Side-chain swaps in a minibinder against a DUF4625 domain-containing protein

The target is a DUF4625 domain-containing protein from Marinifilaceae.

Target sequence: MKILKYAMVLLFSSSLLSCGGGDDKKVDETKPTISLISPTTTVNITPGGVLNVNALLSDNVKLEEYVVKITYRGSKSVKNVEEFYFNSRSELDAYGNELPVVKGEKSFDLNFDIAVDAFARVGNYNFSISVEDQSGNIVEEMVQFEIVRP

Starting binder sequence: PTVADVLELIRQARIRIRAARPESPDTYWLVFTLLDDTDKSRKWHKLKVTSAELQAIEDTHYERNRDAYPDAYAEYMAERRARQ

Folding the sequences together gives this model.
Amino acid sequence: MKILKYAMVLLFSSSLLSCGGGDDKKVDETKPTISLISPTTTVNITPGGVLNVNALLSDNVKLEEYVVKITYRGSKSVKNVEEFYFNSRSELDAYGNELPVVKGEKSFDLNFDIAVDAFARVGNYNFSISVEDQSGNIVEEMVQFEIVRP
Amino acid sequence: PTVADVLELIRQARIRIRAARPESPDTYWLVFTLLDDTDKSRKWHKLKVTSAELQAIEDTHYERNRDAYPDAYAEYMAERRARQ
Repeated sequence: MKILKYAMVLLFSSSLLSCGGGDDKKVDETKPTISLISPTTTVNITPGGVLNVNALLSDNVKLEEYVVKITYRGSKSVKNVEEFYFNSRSELDAYGNELPVVKGEKSFDLNFDIAVDAFARVGNYNFSISVEDQSGNIVEEMVQFEIVRP
Repeated sequence: PTVADVLELIRQARIRIRAARPESPDTYWLVFTLLDDTDKSRKWHKLKVTSAELQAIEDTHYERNRDAYPDAYAEYMAERRARQ
């Protein structure tokens, strides 16, 4: 028993000491990753419908924040009062619940629904998701989708 | 709030209609939030409305916006007539 304890300690020490050489000085520059599952460019949404957000977020350090935005992208129309918009920093999910919090996680299955306003203007929209890690690295994914009449 | 309150809030541009979810063949859950200057409350409101009341809510929304957005109003009225 005593001899076995010493042998384990020596094995760990030897492993640490044998690890020499340079390392990658850009460890802090590893950007987080986004695997965006939904929405996709093929999704069609109606006013008053539900848009699912599903994304796998990961980072080698720790996640800090995600931001989901939806904005109108009509080619000539700048805006009107019916333009649908969404910003995850200030809004709730489709059911009035708080959105998920990712701060401090290394990976997170982000999944929530967005209520598309009942009077949302039909047309082209941008969906964006950005993710920041606790090292300040940022990644963004963008998808265009269409709100259509039923 | 009542349906009459919702109609007046629409006219004042103080409401955001999030959804109208079917509850029964002739009724819906109207889901909305109030727009205020302070953003003190993110409270979500639900109101059971009939199909006729939902139509009035939709009409009032587009009527409020008719002068500013005549093309959207014209599209709405054309589509509404086509549903009859």

No experimental measurements are involved: the structures and binding effects are all computational predictions.

1. The Y69G variant is set against the starting binder, our first working design, and its predicted binding is about the same. Binder Tyr69 sits in a loop and rests against target Asn80, whereas glycine makes no lasting contact. Removing a whole aromatic side chain costs nothing evident, which suggests that this contact contributes little. The swap is not kept.

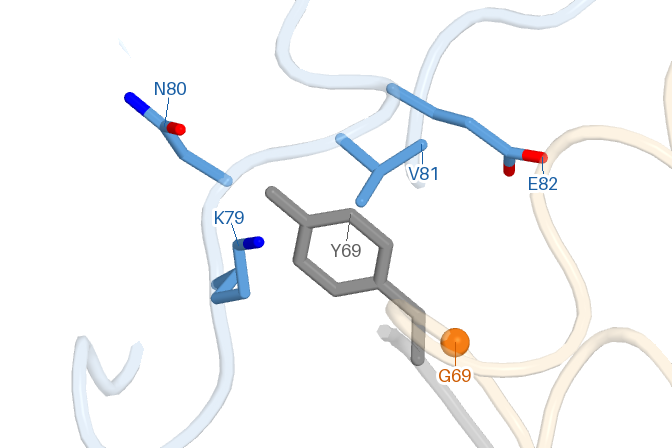
Y69G beside target Lys79, Asn80, Val81 and Glu82, with the old side chain in gray, the new residue in orange and the target in blue. Each close-up shows one of several predicted models, with close polar atoms joined by dashes; the text counts only contacts that most of the models share.

2. When I57W is introduced into the working design, predicted binding is weakened. Ile57, on the binder's second helix, lies against the ring of target Phe119. Tryptophan is also hydrophobic but much bulkier, so it may not fit the space. The variant cannot be placed reliably on the target, which leaves that explanation tentative. Ile57 stays.

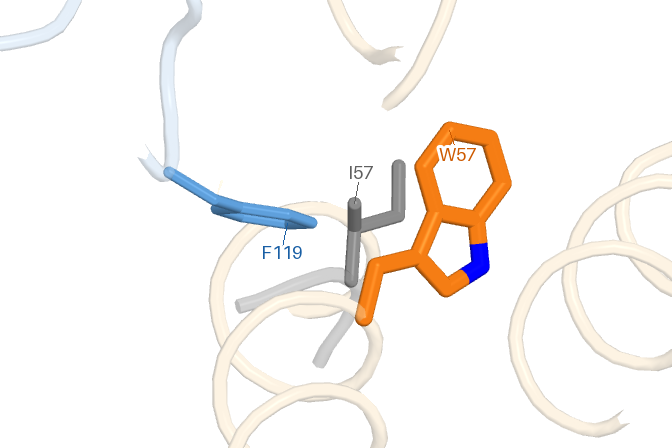
I57W shown with target Phe119.

3. For S41P+Y69E, predicted affinity is greatly improved. In one binder loop, Ser41 has no stable partner, while Pro41 nestles against target Glu91 and Leu92. In another, Glu69 trades the tyrosine's contact with target Asn80 for a salt bridge to Arg121. Binder Lys40 now meets target Ser90, and binder Arg42 forms a backbone hydrogen bond with that serine while giving up target Leu92 and Glu98. Proline may hold its loop in a useful shape, and glutamate supplies a complementary charge, but neither swap is tested alone. Both enter the working design.

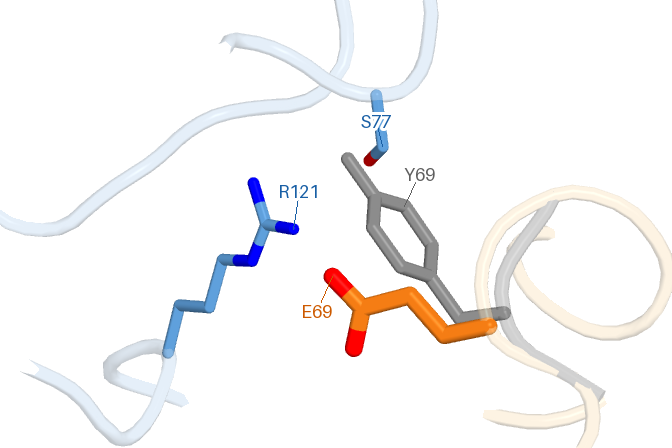
Y69E with target Ser77 and Arg121, the old binder laid onto the new pose.

4. Set against this new working design, I17Q is predicted to bind far less well. Ile17, on the binder's first strand, makes a backbone hydrogen bond with target Ala118 and fits against both Ala118 and Phe119. The glutamine variant yields no dependable model of the complex. A polar amide is plausibly a poor match for these two nonpolar side chains, and the swap is dropped.

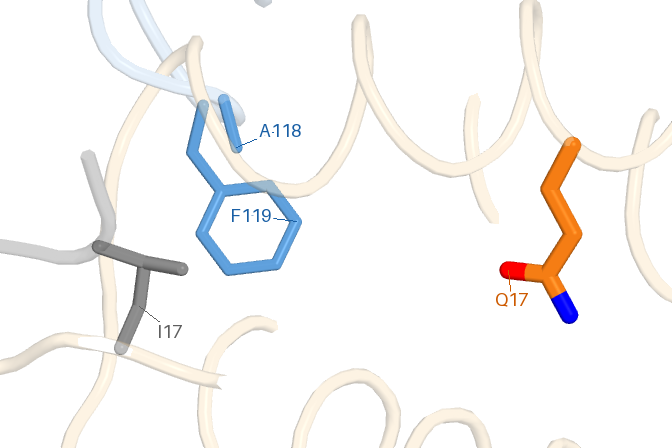
I17Q with target Ala118 and Phe119, the variant laid onto the earlier design's pose.

5. Introducing R16K sharply weakens predicted binding. On the same strand, binder Arg16 forms salt bridges with target Glu91 and Asp117, lies against Tyr85 and hydrogen-bonds to its backbone. With lysine, the binding geometry is uncertain. Since the charge is preserved, the loss probably reflects arginine's reach and its flat guanidinium group, which can serve several partners at once. Arg16 stays.

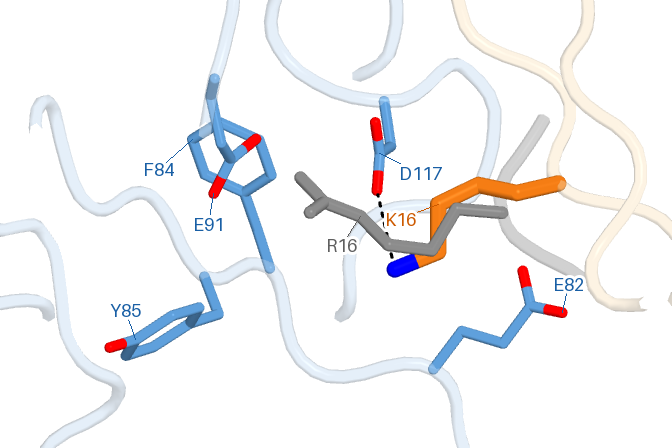
R16K among target Glu82, Phe84, Tyr85, Glu91 and Asp117.

6. For K40N, computed affinity is reduced. Binder Lys40 leans on target Ser90, but the shorter asparagine finds no consistent partner. The rest of the loop changes too: Pro41 leaves target Glu91 and Leu92, and Arg42 loses its backbone bond to Ser90 and returns to target Leu92 and Glu98. This undoes much of the arrangement seen in variant 3, so position 40 seems to influence how the whole loop sits. Lys40 is retained.

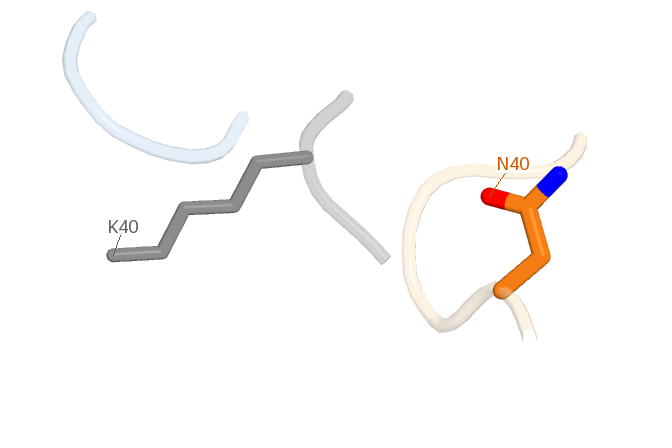
K40N with the old binder laid onto the new pose and no target residue near enough to be drawn.

7. The I17V+D39S variant is compared with the working design, and its predicted binding is superior. Val17 is smaller than isoleucine but still branched and nonpolar, and it preserves both the backbone bond to target Ala118 and the contacts with Ala118 and Phe119. In the binder loop, Asp39 has no regular contact and Ser39 only grazes target Ser90. Removing a negative charge near an acidic stretch of the target might help, but the contacts neither explain the gain nor assign it to one swap. Both are carried forward.

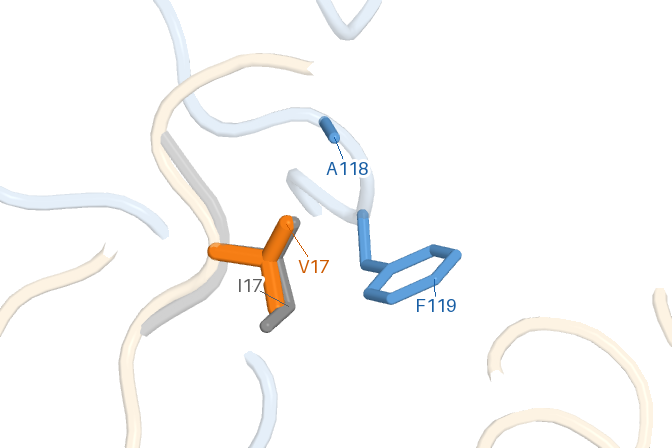
I17V beside target Ala118 and Phe119.

8. When R18N is introduced, modelled binding is much weaker. Arg18, on the binder's first strand, shares target Glu91 and Asp117 with Arg16 as salt-bridge partners and also hydrogen-bonds to the backbone of target Ala115. Asparagine, short and neutral, merely brushes Ala115 and Val116, and binder Arg16 loses its own bridge to Asp117. New contacts with target Glu82, Phe84 and Tyr85 apparently cannot replace the charge pairing. Arg18 stays.

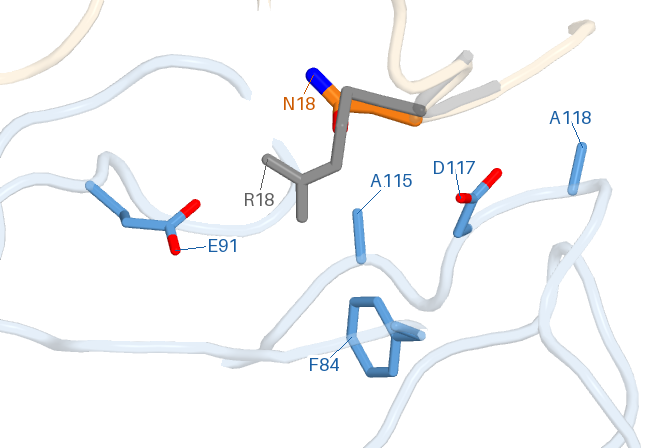
R18N with target Phe84, Glu91, Ala115, Asp117 and Ala118.

9. For K40Y+W44Q, predicted affinity is severely compromised. Both positions lie in a binder loop. Tyr40 keeps the contact with target Ser90 and adds Arg89. Trp44 spreads across the target loop from Leu92 to Gly96, whereas Gln44 holds only Leu92; binder Val17 also loses its packing against target Ala118. Loss of the broad indole surface is a plausible cause, although this pair cannot separate the two effects. Neither swap is kept.

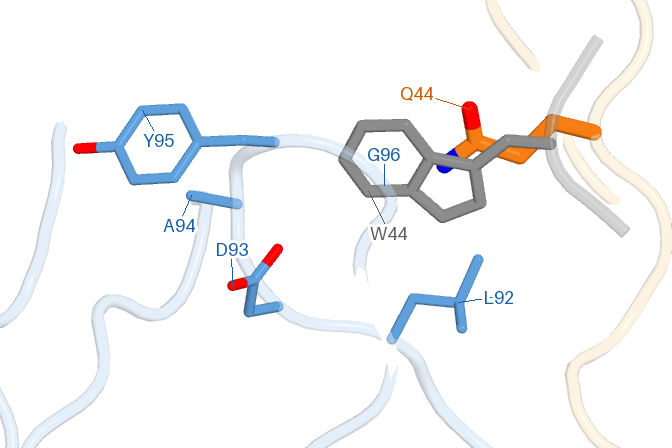
W44Q beside the target loop from Leu92 to Gly96.

10. Set against the working design, R18G+E75N is far inferior in predicted binding. Gly18 has no side chain to pair with target Glu91 and Asp117, and only skims Asp117 and Ala118. On the binder's third helix, Asn75 reduces a salt bridge with target Arg149 to a glancing contact. The binder loop also loses some of its hold on target Ser90, Glu91 and Leu92. Variant 8 suggests that removing Arg18 could be enough to cause this, but the share of E75N is unknown. Both are dropped.

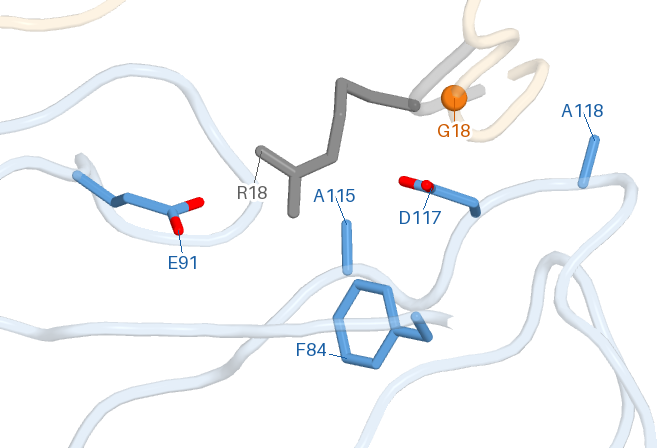
R18G with target Phe84, Glu91, Ala115, Asp117 and Ala118.

11. When W44L is introduced, predicted binding falls steeply. Leucine makes only faint contact with target Leu92 and Gly96, the ends of the stretch that tryptophan covers. Here position 44 changes alone, and hydrophobic character is evidently not enough. The target loop seems to need a wide, flat ring lying along it, which also fits the result with glutamine. Trp44 stays.

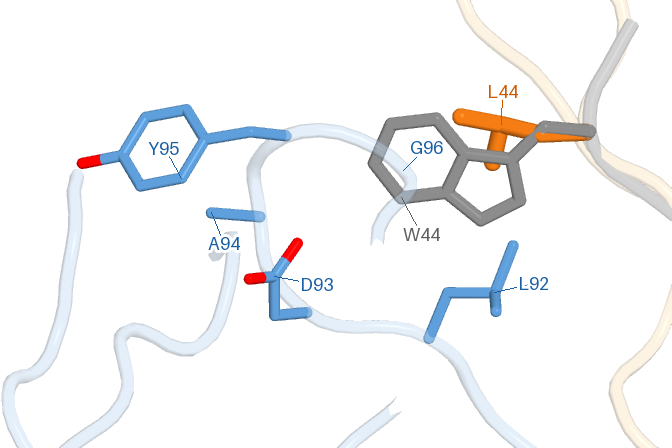
W44L beside target Leu92, Asp93, Ala94, Tyr95 and Gly96.

12. For A20I, computed affinity is improved. Ala20, on the binder's first strand, has no sustained contact with the target, while the longer isoleucine reaches target Ala118. Binder Leu35 also comes to rest against target Glu82. The likely benefit is an extension of the nonpolar patch that Val17 already forms around Ala118, with no existing contact given up. A20I joins the working design.

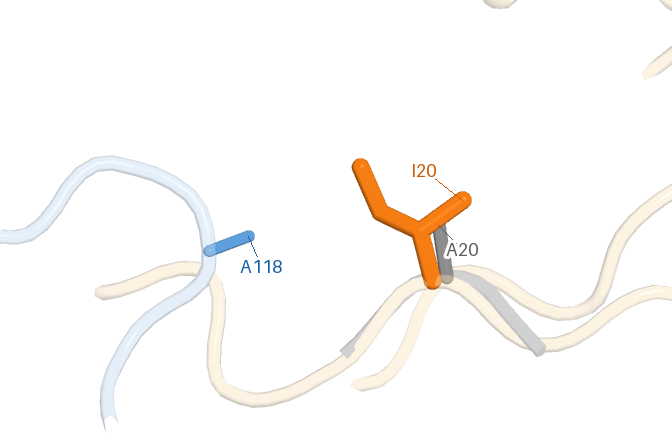
A20I shown with target Ala118.

13. The H61I+Y62L variant is set against the updated working design, and its predicted binding is inferior. His61 and Tyr62, on the binder's second helix, both press against target Phe119. Ile61 maintains its contact, but Leu62 no longer engages the target. Binder Ile20 gains contact with Phe119, and Asn65 with target Val81, without making up the difference. Rings may enclose the phenylalanine better than branched chains do, though either swap could be responsible. Neither is kept.

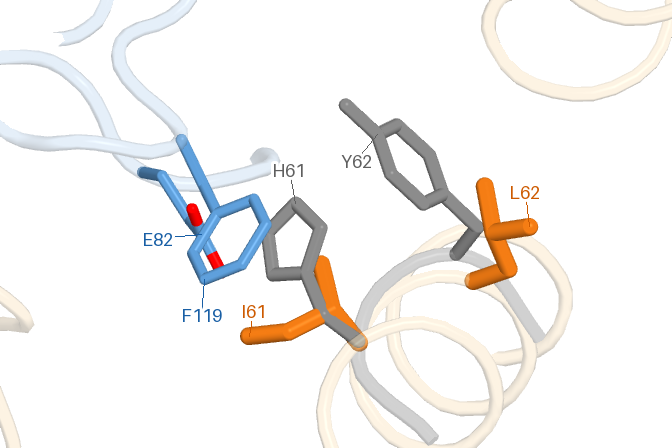
H61I+Y62L with target Glu82 and Phe119.

14. When D5E+E75A is introduced, predicted binding is essentially unchanged. Position 5, on the binder's first helix, makes no persistent target contact with either acid. Ala75 gives up the salt bridge to target Arg149 and scarcely reaches that residue. Unless the swaps offset each other, this bridge is worth little, a reminder that a visible ion pair need not add much once competition from water is considered. The working design stays as it is.

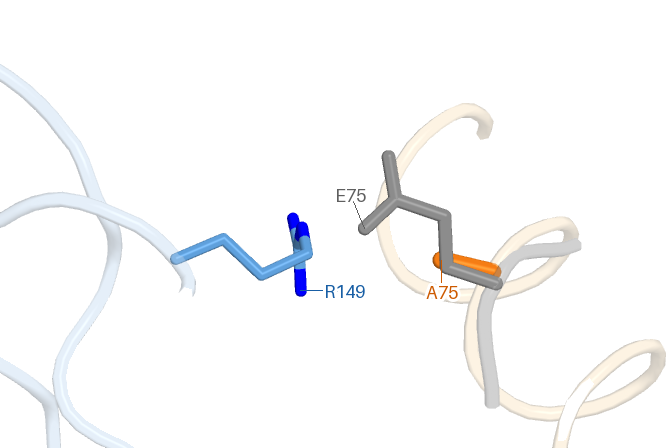
E75A shown with target Arg149.

15. For R18P+K40E, predicted affinity is lower. Pro18 loses the salt bridges to target Glu91 and Asp117 and the hydrogen bond to Ala115, leaving light contacts from Ala115 to Ala118. Glu40 still rests on target Ser90 despite the reversed charge. The direction agrees with the other replacements of Arg18, but the penalty is smaller, and the contacts do not make clear why. Both swaps are set aside.

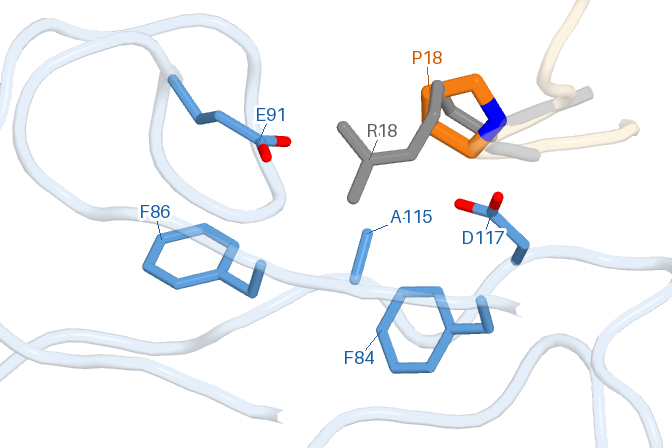
R18P with target Phe84, Phe86, Glu91, Ala115 and Asp117.

16. Compared with the working design, R16L is predicted to bind less well. Leucine settles against target Glu82, but cannot reproduce arginine's hydrogen bond to Tyr85 or its bridges to Glu91 and Asp117. Binder Arg42 picks up a salt bridge to Glu91, which may cushion the loss. The drop is milder than with lysine, albeit in a different working design, so charge alone is again an incomplete account of this position. Arg16 is retained.

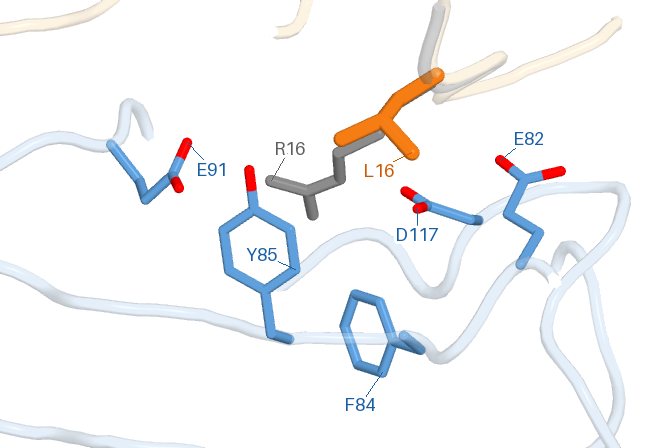
R16L among target Glu82, Phe84, Tyr85, Glu91 and Asp117.

17. Introducing A72I leaves modelled binding about the same. On the binder's third helix, alanine and isoleucine alike only graze target Arg149. Binder Glu79 gains a salt bridge to that arginine, while Leu35 loses contact with target Glu82. Unlike the same swap at position 20, the added bulk finds no close fit, which may be why it brings no benefit. Ala72 stays.

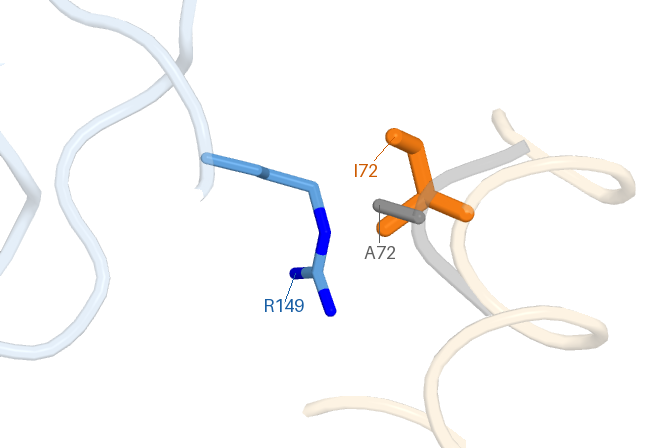
A72I shown with target Arg149.

The best design overall is variant 12, which carries I17V+A20I+D39S+S41P+Y69E. It is predicted to bind far better than the starting binder, and its interface is modelled with confidence.

Final binder sequence: PTVADVLELIRQARIRVRAIRPESPDTYWLVFTLLDDTSKPRKWHKLKVTSAELQAIEDTHYERNRDAEPDAYAEYMAERRARQ

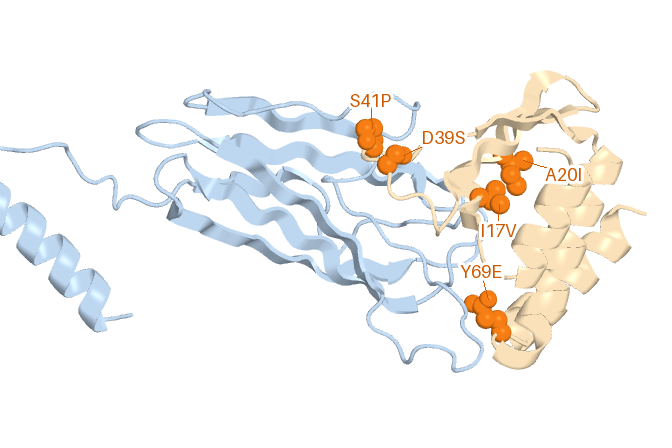
The whole final complex, with the target in pale blue, the binder in pale orange and the side chains that differ from the start as orange spheres.

What, then, does this target want from a binder? On the binder's first strand, the predictions favor arginine at both 16 and 18, paired with target Glu91 and Asp117 and hydrogen-bonded to the nearby backbone. They also favor branched nonpolar side chains at 17 and 20, against target Ala118. Target Phe119 is best surrounded by Val17 together with Ile57, His61 and Tyr62 of the binder's second helix.

Along the target loop from Ser90 to Gly96, the predictions favor tryptophan at binder position 44, and lysine over asparagine at 40. Binder Pro41 against that loop and Glu69 opposite target Arg121 are supported as a pair, as are Val17 and Ser39. Contacts between the third helix and target Arg149 appear to matter little.

The changes predicted to cost binding, and so best avoided, are replacing either strand arginine (even with lysine at 16), putting a polar amide at 17, shrinking Trp44, enlarging Ile57 to tryptophan, and exchanging the rings at 61 and 62 together for aliphatic side chains.